Scientist: The surface this nanobody covers is mostly strands, with a few adjoining loops, on a DUF167 domain-containing protein from Candidatus Magnetobacterium casensis.

The target sequence is: MQPCYNKSATGIVVSIKVIPRAAGNEVVGCVDGVLRIRVTAAPVDGQANKLLVELLCKHIKSRDASARIKKSDIRIIKGKKSKNKLVEITGIDSI

The starting nanobody is: QVQLVESGGGLVQAGGSLRLSCAASGRTISTEIVGWFRQAPGKEREFVAVVFGNGGRTDYAHSVKGRFTISRDNAKNTVYLQMNSLKPEDTAVYYCAVLGLLARDEYYSYWGQGTQVTVSS

The predicted pose of the binder on its target:
């Protein structure tokens, strides 16, 4: 089973598929090397990207309450205007 | 859809140098994120170095910083790892990977089969 992230020096690089216009916001899980995330917004505007970053922060904290993740630690490096995104997250070693 | 082939590994004495190559075919990797990883016997695969985007940021594991240099030759569709001042603890199978290559509308990581580096004391 292929993981949806790869380690880097300071964190991870994760492959994400955004499922837009969903009934709610949630991290669904890793399927075939891609982390699937439902959002209520359209996938191509800045509001969807801001929401994605917020969901990732909440998800990381929910899995590790000691995590000191900040929104600035999460950077969309590919696909800012696409439902398919590549995201760098510093300060963690898994998701 | 992309194939990565590592080469340049071998046996070298401590203090020596090797240059690893990661040649890509099937797709251009000139603007892709490319990393080197290594796995020693009985250990988990670990990060070594990465180059982001077209001529972009590089980053290194602390254990190799100052000794190893990642670089890219877009004319040859190839990424290199120059390894200087090699130590026995650098002994491992070295893998290259393209991180987040767009295929069928999603980003995937693709890995080479690895090249053995053995550093004798």
């Amino acid at each position: 089973m292929q993981p949806c992230y790869n380690k880097s020096a300071t964190g991870i690089v994760v492959s994400i598929k955004v499922i837009p216009r969903a009934a709610g916001n949630e991290v669904v899980g890793c399927v075939d090397g891609v982390l699937r995330i439902r959002v209520t917004a359209a996938p191509v505007d800045g509001q969807a990207n801001k929401l994605l970053v917020e969901l990732l922060c909440k998800h990381i904290k929910s899995r590790d309450a000691s995590a000191r993740i900040k929104k600035s630690d999460i950077r969309i490096i590919k696909g800012k205007k696409s439902k398919n995104k590549l995201v760098e997250i510093t300060g963690i070693d898994s998701i | 859809q992309v194939q990565l082939v590592e080469s340049g590994g071998g046996l070298v004495q401590a203090g020596g140098s090797l240059r690893l190559s990661c040649a890509a075919s099937g797709r251009t990797i000139s603007t892709e994120i490319v990393g080197w990883f290594r796995q020693a016997p009985g250990k988990e695969r670990e990060f070594v170095a990465v180059v982001f985007g077209n001529g972009g940021r590089t980053d290194y594991a602390h254990s190799v910083k100052g000794r190893f240099t990642i670089s890219r030759d877009n004319a040859k569709n190839t990424v290199y790892l120059q390894m200087n001042s090699l130590k026995p603890e650098d002994t491992a199978v070295y893998y290259c990977a393209v991180l987040g290559l767009l295929a069928r509308d999603e980003y995937y990581s693709y890995w080479g089969q690895g090249t053995q580096v053995t550093v004798s004391s």

Numbering runs sequentially along each chain, with no antibody scheme. How do the two meet?

Colleague: The binder's CDR3 lies across the target's S15, K17, V34, R36 and the stretch from N84 to L86. CDR1 and CDR2 reach the target's I77, K78 and E88, while framework F47 rests against its K7, S8 and A9. All the structures and binding changes here are computed predictions, not observations.

Scientist: I'm tempted to drop I33→V from the panel. Would that mean missing a better binder?

Colleague: Yes, keep it; it is predicted to bind better. In CDR1, the binder's I33 leans on the target's I77, whereas valine meets the target's L86. Valine keeps the branched, hydrophobic character with one carbon fewer, which may let it settle more comfortably against these strands. This variant becomes the baseline.

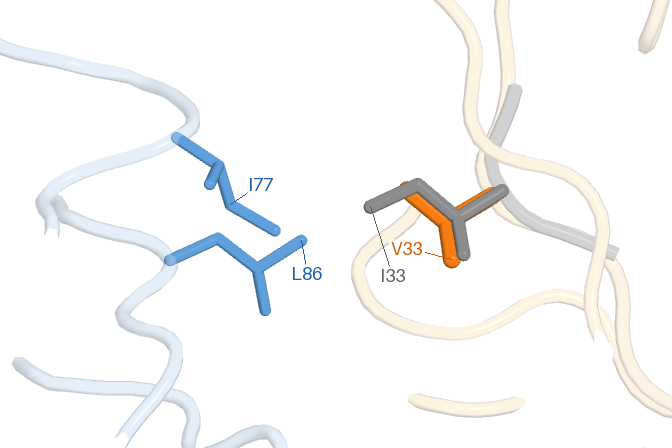
Binder I33→V with target I77 and L86, showing the old side chain in gray, the new one in orange and target residues in blue. The close-ups each come from a single predicted structure, whose polar contacts are dashed; the discussion ignores those that don't recur across predictions.

Scientist: Is Y108→K likely to make the binder stickier toward the target?

Colleague: No, predicted binding is about the same. This CDR3 tyrosine rests on the target's V34. Lysine keeps that contact and adds a salt bridge to the target's D32, plus a hydrogen bond to its backbone. Elsewhere, the binder's D105 gains a backbone hydrogen bond to target K17, while its G100 loses one to target K78. The gains and losses may cancel, and the baseline stays.

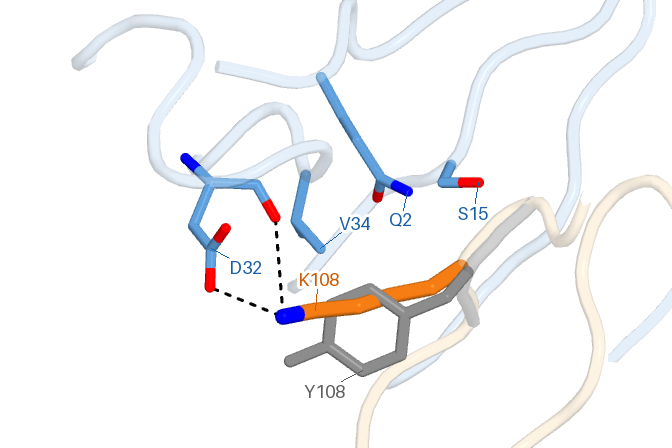
Binder Y108→K with target Q2, S15, D32 and V34.

Scientist: Is the L102→E variant expected to bind less well than the baseline?

Colleague: No, comparable binding is expected. The CDR3 leucine has no lasting contact with the target, and glutamate only grazes the target's K78 and N84. The binder's F37, L99 and D105 pick up contacts with target N6, V13 and K17, respectively, but with no clear net benefit. We keep leucine.

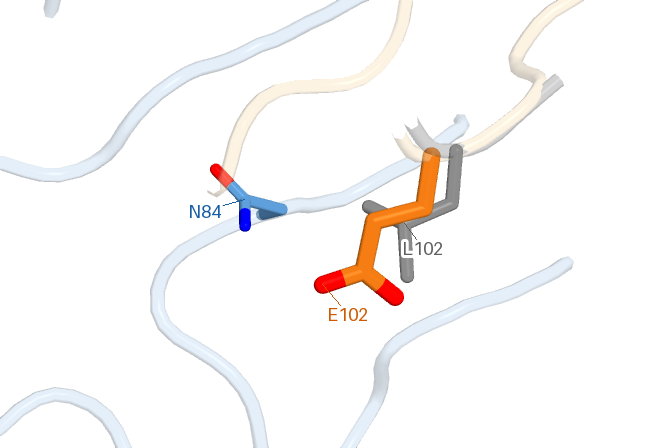
Binder L102→E with target N84.

Scientist: What happens to predicted affinity when D59→Y is introduced?

Colleague: Predicted affinity falls sharply. D59, in CDR2, sits against the target's A9 and near its E88. Removing a negative charge beside another might look helpful, yet the tyrosine variant cannot be placed reliably on the target. Perhaps the ring is too large for the space by A9, though without a dependable structure that is only an inference.

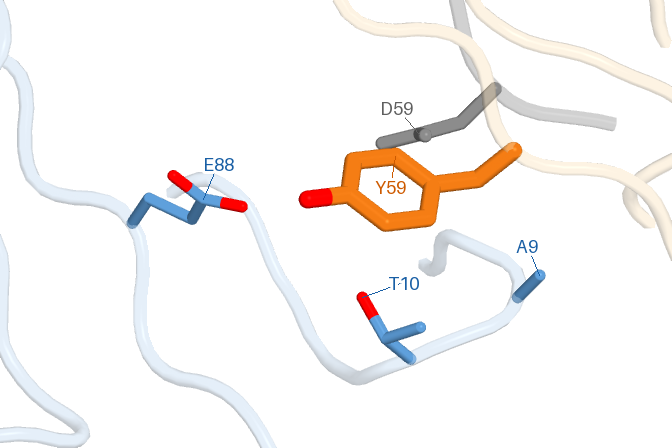
Binder D59→Y with target A9, T10 and E88.

Scientist: Is F52→N tolerated without loss of computed affinity?

Colleague: No, a great deal of predicted affinity is lost. The CDR2 phenylalanine lies against the target's I77 and E88, and with asparagine no convincing complex emerges. A small polar amide is a poor replacement for a ring covering an isoleucine, so the loss probably reflects missing hydrophobic packing.

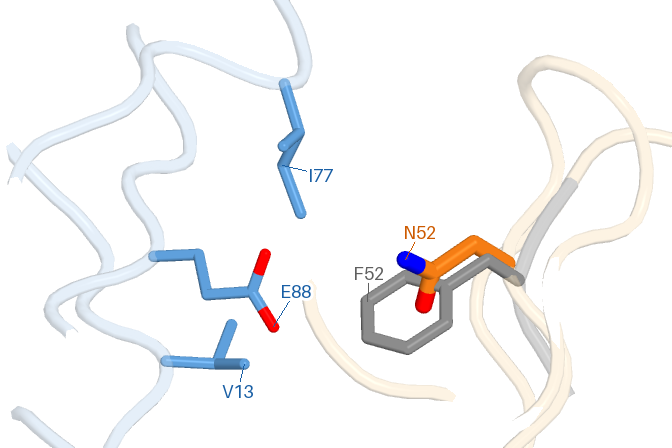
Binder F52→N with target V13, I77 and E88.

Scientist: Would I miss a better binder by leaving out Y107→F + S109→P?

Colleague: No, drop it; predicted binding declines. Both positions are in CDR3. Phenylalanine preserves the tyrosine's backbone hydrogen bond to target S15 and its packing against target K78, N84, K85 and L86. Proline loses the serine's hydrogen bond to target N6 and only brushes Q2 and N6. The binder's D105 gains its backbone bond to target K17. The missing serine bond is a plausible cause, but this pair cannot separate the two substitutions.

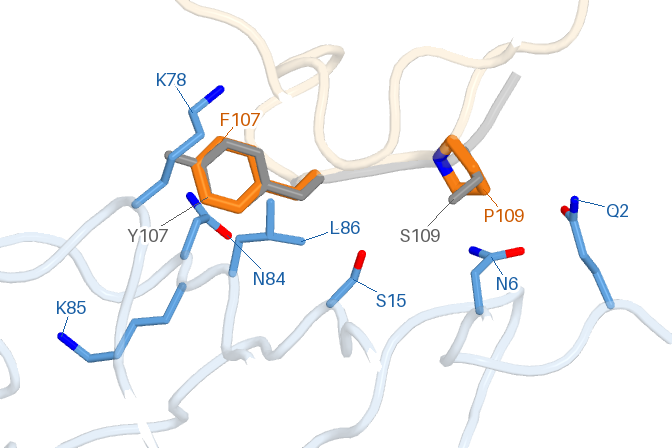
Binder Y107→F + S109→P with target Q2, N6, S15, K78, N84, K85 and L86.

Scientist: Is Y108→W likely to make it stickier?

Colleague: No, it is predicted to be far less sticky. Tyrosine rests on the target's V34, but the tryptophan variant has no trustworthy binding arrangement. Since flexible lysine is accommodated here, an aromatic ring seems unnecessary, and the broad, rigid indole may simply not fit.

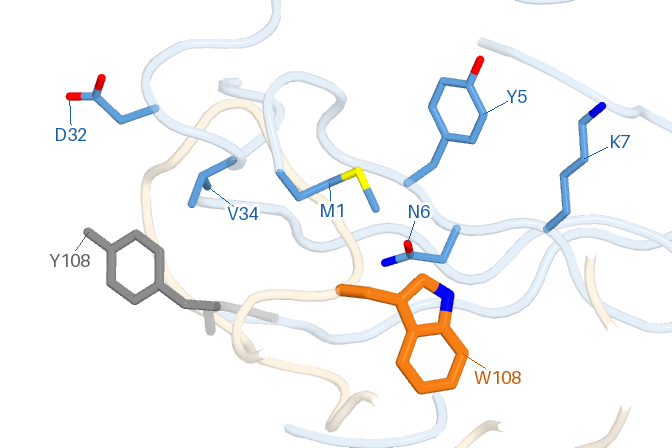
Binder Y108→W, laid onto the earlier design's pose, with target M1, Y5, N6, K7, D32 and V34.

Scientist: Is T58→I + Y108→K predicted to bind less well than the baseline?

Colleague: No, better binding is predicted. Lysine again forms a salt bridge and a hydrogen bond with the target's D32, this time giving up the V34 contact. Position 58, in CDR2, makes no sustained target contact as either threonine or isoleucine. The binder's L102 now meets target N84 and its D105 bonds to target K17, although its E106 comes near the like-charged target D32.

Lysine alone makes no clear difference, so isoleucine seems to contribute, by itself or in combination, but the contacts don't show how. Both substitutions join V33 in the baseline.

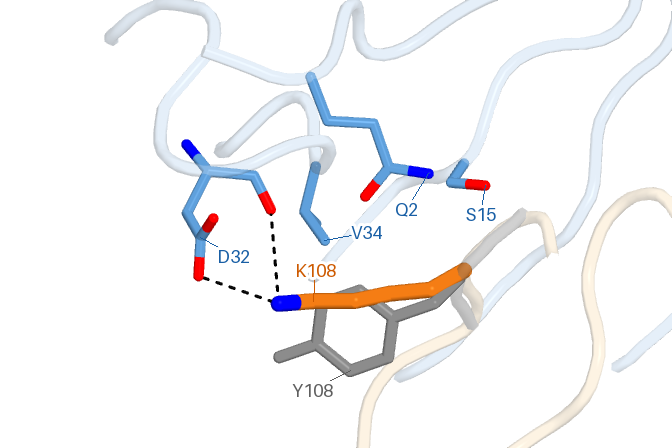
Binder Y108→K with target Q2, S15, D32 and V34.

Scientist: What does S109→E do to modelled affinity?

Colleague: Predicted affinity drops steeply. The serine hydrogen-bonds to the target's N6, and with glutamate there is no reliable bound structure. Glutamate can accept hydrogen bonds, but it is longer and charged, so it probably cannot stand in for a small hydroxyl at this close approach.

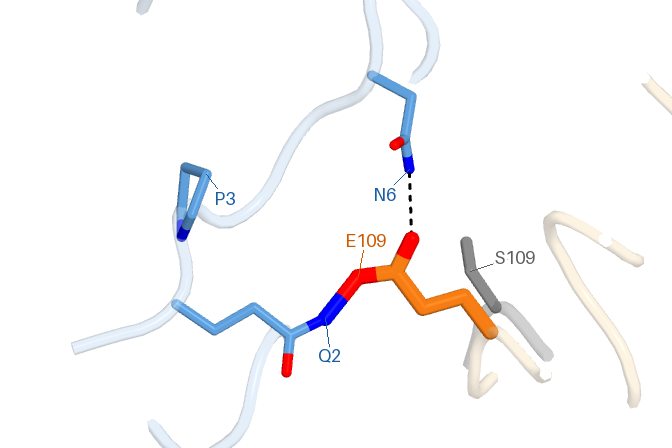
Binder S109→E with target Q2, P3 and N6.

Scientist: Is G100→S tolerated?

Colleague: Yes, with predicted affinity about the same. In this baseline, the CDR3 glycine only skims the target's S15, K78 and L86. Serine packs against K78, and the binder's T31 gains a backbone hydrogen bond to that same residue. Against that, binder F52 loses contact with target E88, and binder D105 loses its backbone bond to target K17. There seems to be room for a small side chain but no net gain, so glycine stays.

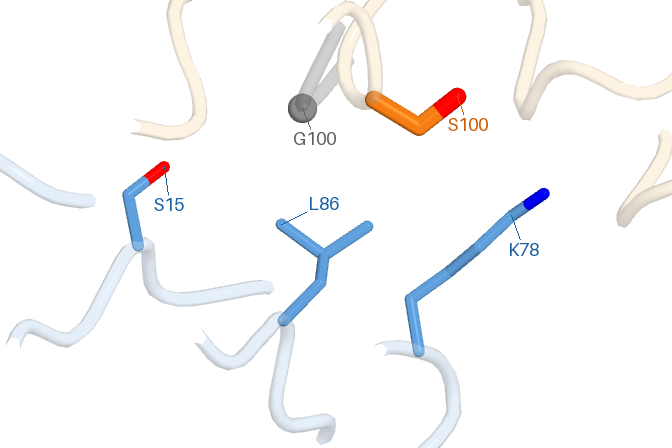
Binder G100→S with target S15, K78 and L86.

Scientist: I'm inclined to skip L102→I. Would that cost us a better binder?

Colleague: No, it is predicted to bind about the same. Leucine and isoleucine both rest against the target's N84, and the only other change is that binder F52 loses contact with target E88. Moving the branch of a hydrophobic side chain apparently matters little beside this polar residue. The baseline is unchanged.

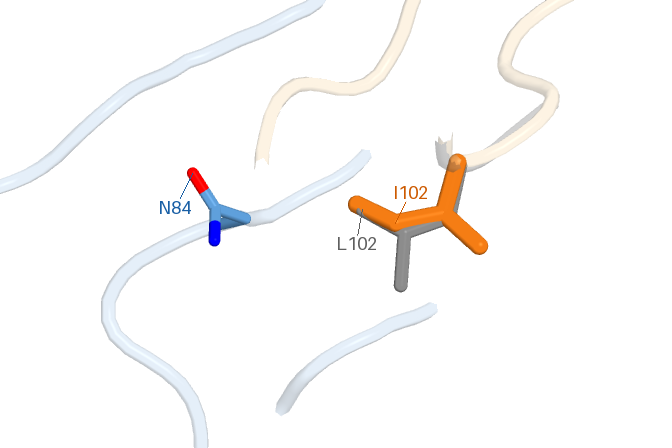
Binder L102→I with target N84.

Scientist: Is E106→T likely to tighten the binder's hold?

Colleague: No, it is expected to loosen it. This CDR3 glutamate packs against the target's V34 and forms a salt bridge with its R36. Threonine keeps the packing and removes the like-charge approach to target D32, but it loses the salt bridge. The binder's D105 also loses its backbone bond to target K17. That suggests pairing with R36 is worth more than avoiding D32.

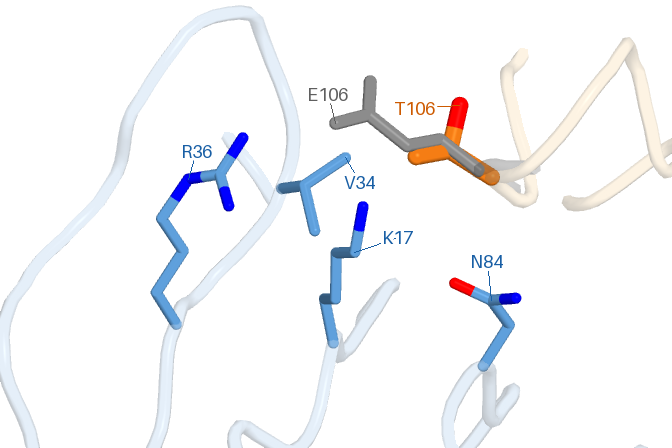
Binder E106→T with target K17, V34, R36 and N84.

Scientist: Is weaker binding expected from S109→P on its own?

Colleague: Yes, weaker binding is predicted. The hydrogen bond to target N6 disappears, leaving only glancing contact with target Q2, N6 and S15. New packing between binder L99 and target V13 doesn't make up for it. Proline has no hydroxyl and constrains the backbone, and either could matter. It may also account for the decline alongside Y107→F, although the baseline differs.

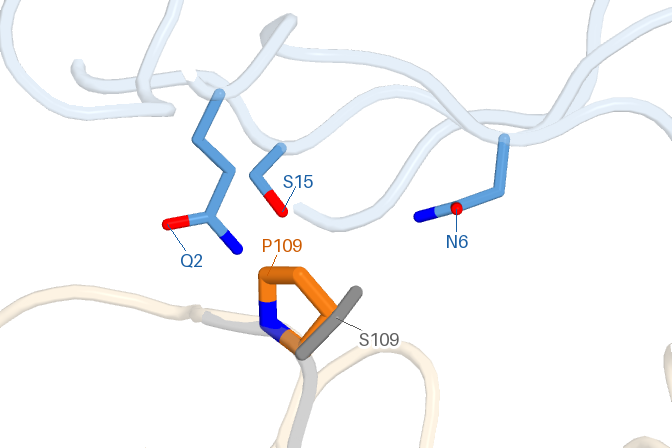
Binder S109→P with target Q2, N6 and S15.

Scientist: What happens to predicted affinity with E106→W + S109→H?

Colleague: Computed affinity falls a long way, and no dependable complex is found. The pair removes both the glutamate that bridges to target R36 and the serine that bonds to target N6, putting rings in their places. Lost polar contacts and crowding are both plausible, but neither substitution can be blamed individually.

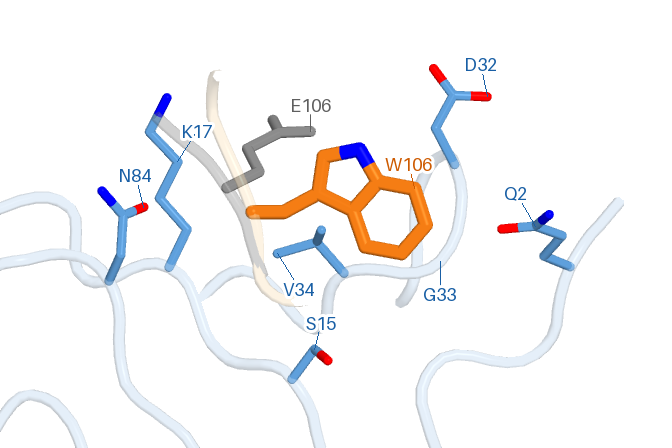
Binder E106→W from the paired variant, with target Q2, S15, K17, D32, G33, V34 and N84.

Scientist: Is L102→E tolerated on the present baseline, with I58 and K108 in place?

Colleague: Yes, and predicted affinity even improves greatly. Leucine rests on the target's N84, whereas glutamate makes only slight contact with its K78 and N84. Binder L99 gains packing on target V13, and binder Y107 on target G79. Binder E106 no longer sits close to target D32, while binder F52 loses contact with target E88.

A negative charge near K78 may help, but no salt bridge appears, and the contacts don't explain so large a gain. The same substitution is neutral without I58 and K108, so its value seems to depend on that background. E102 enters the baseline.

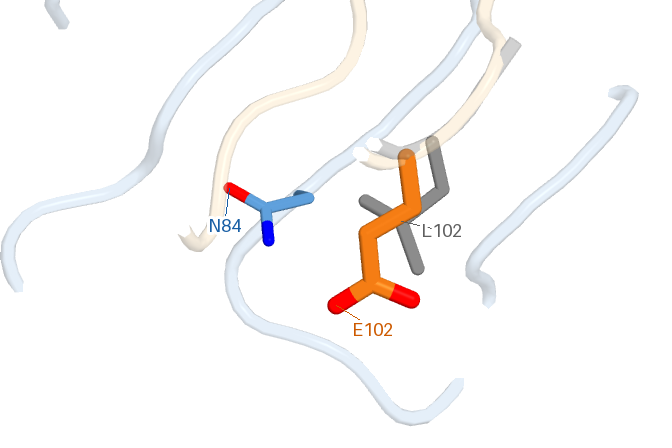
Binder L102→E with target N84.

Scientist: I'm tempted to set L101→I aside. Would I be passing over a better binder?

Colleague: No, set it aside; modelled binding weakens. Either side chain at this CDR3 position only grazes the target's K78, but with isoleucine, binder S109 loses its hydrogen bond to target N6. Branching closer to the backbone may shift the loop enough to disturb that bond.

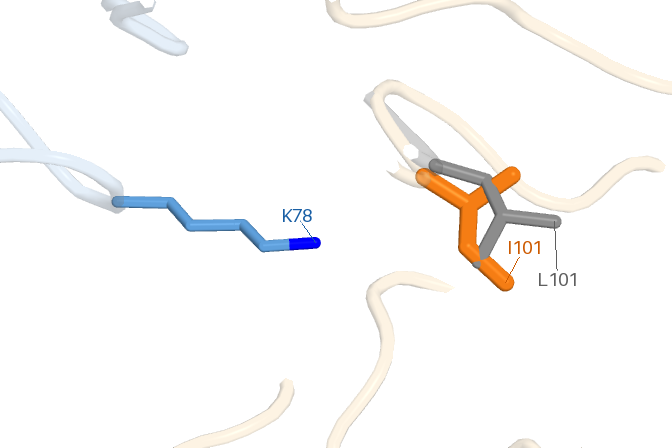
Binder L101→I with target K78.

Scientist: Which design comes out best overall?

Colleague: The one carrying I33→V + T58→I + L102→E + Y108→K. It is predicted to bind far better than the starting nanobody, with a confidently modelled interface.

Its sequence is: QVQLVESGGGLVQAGGSLRLSCAASGRTISTEVVGWFRQAPGKEREFVAVVFGNGGRIDYAHSVKGRFTISRDNAKNTVYLQMNSLKPEDTAVYYCAVLGLEARDEYKSYWGQGTQVTVSS

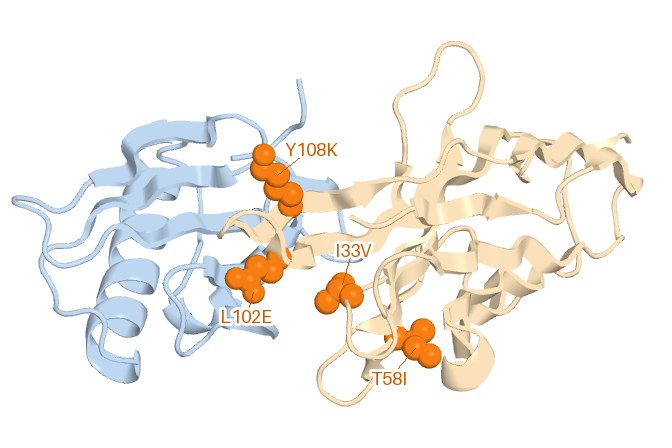
The whole final complex, with the target in pale blue, the binder in pale orange and the side chains that differ from the start as orange spheres.

Scientist: So what does this target want from a binder?

Colleague: The predictions favor hydrophobic packing on its strands, with binder V33 on target L86, F52 on target I77, and Y107 across target K78 and N84 to L86. They also favor complementary charges: binder E32, R57, D105, E106 and K108 pair with target K78, E88, K17, R36 and D32, respectively. Of those, the support from substitution is clearest for the acid at 106. Binder position 109 suits a small serine that can hydrogen-bond to target N6.

I58 and K108 are favored together, and E102 in their company, despite little direct contact from 58 or 102. The predictions argue against tyrosine at 59, tryptophan at 108, a small polar replacement for F52, isoleucine at 101, and giving up E106 or S109.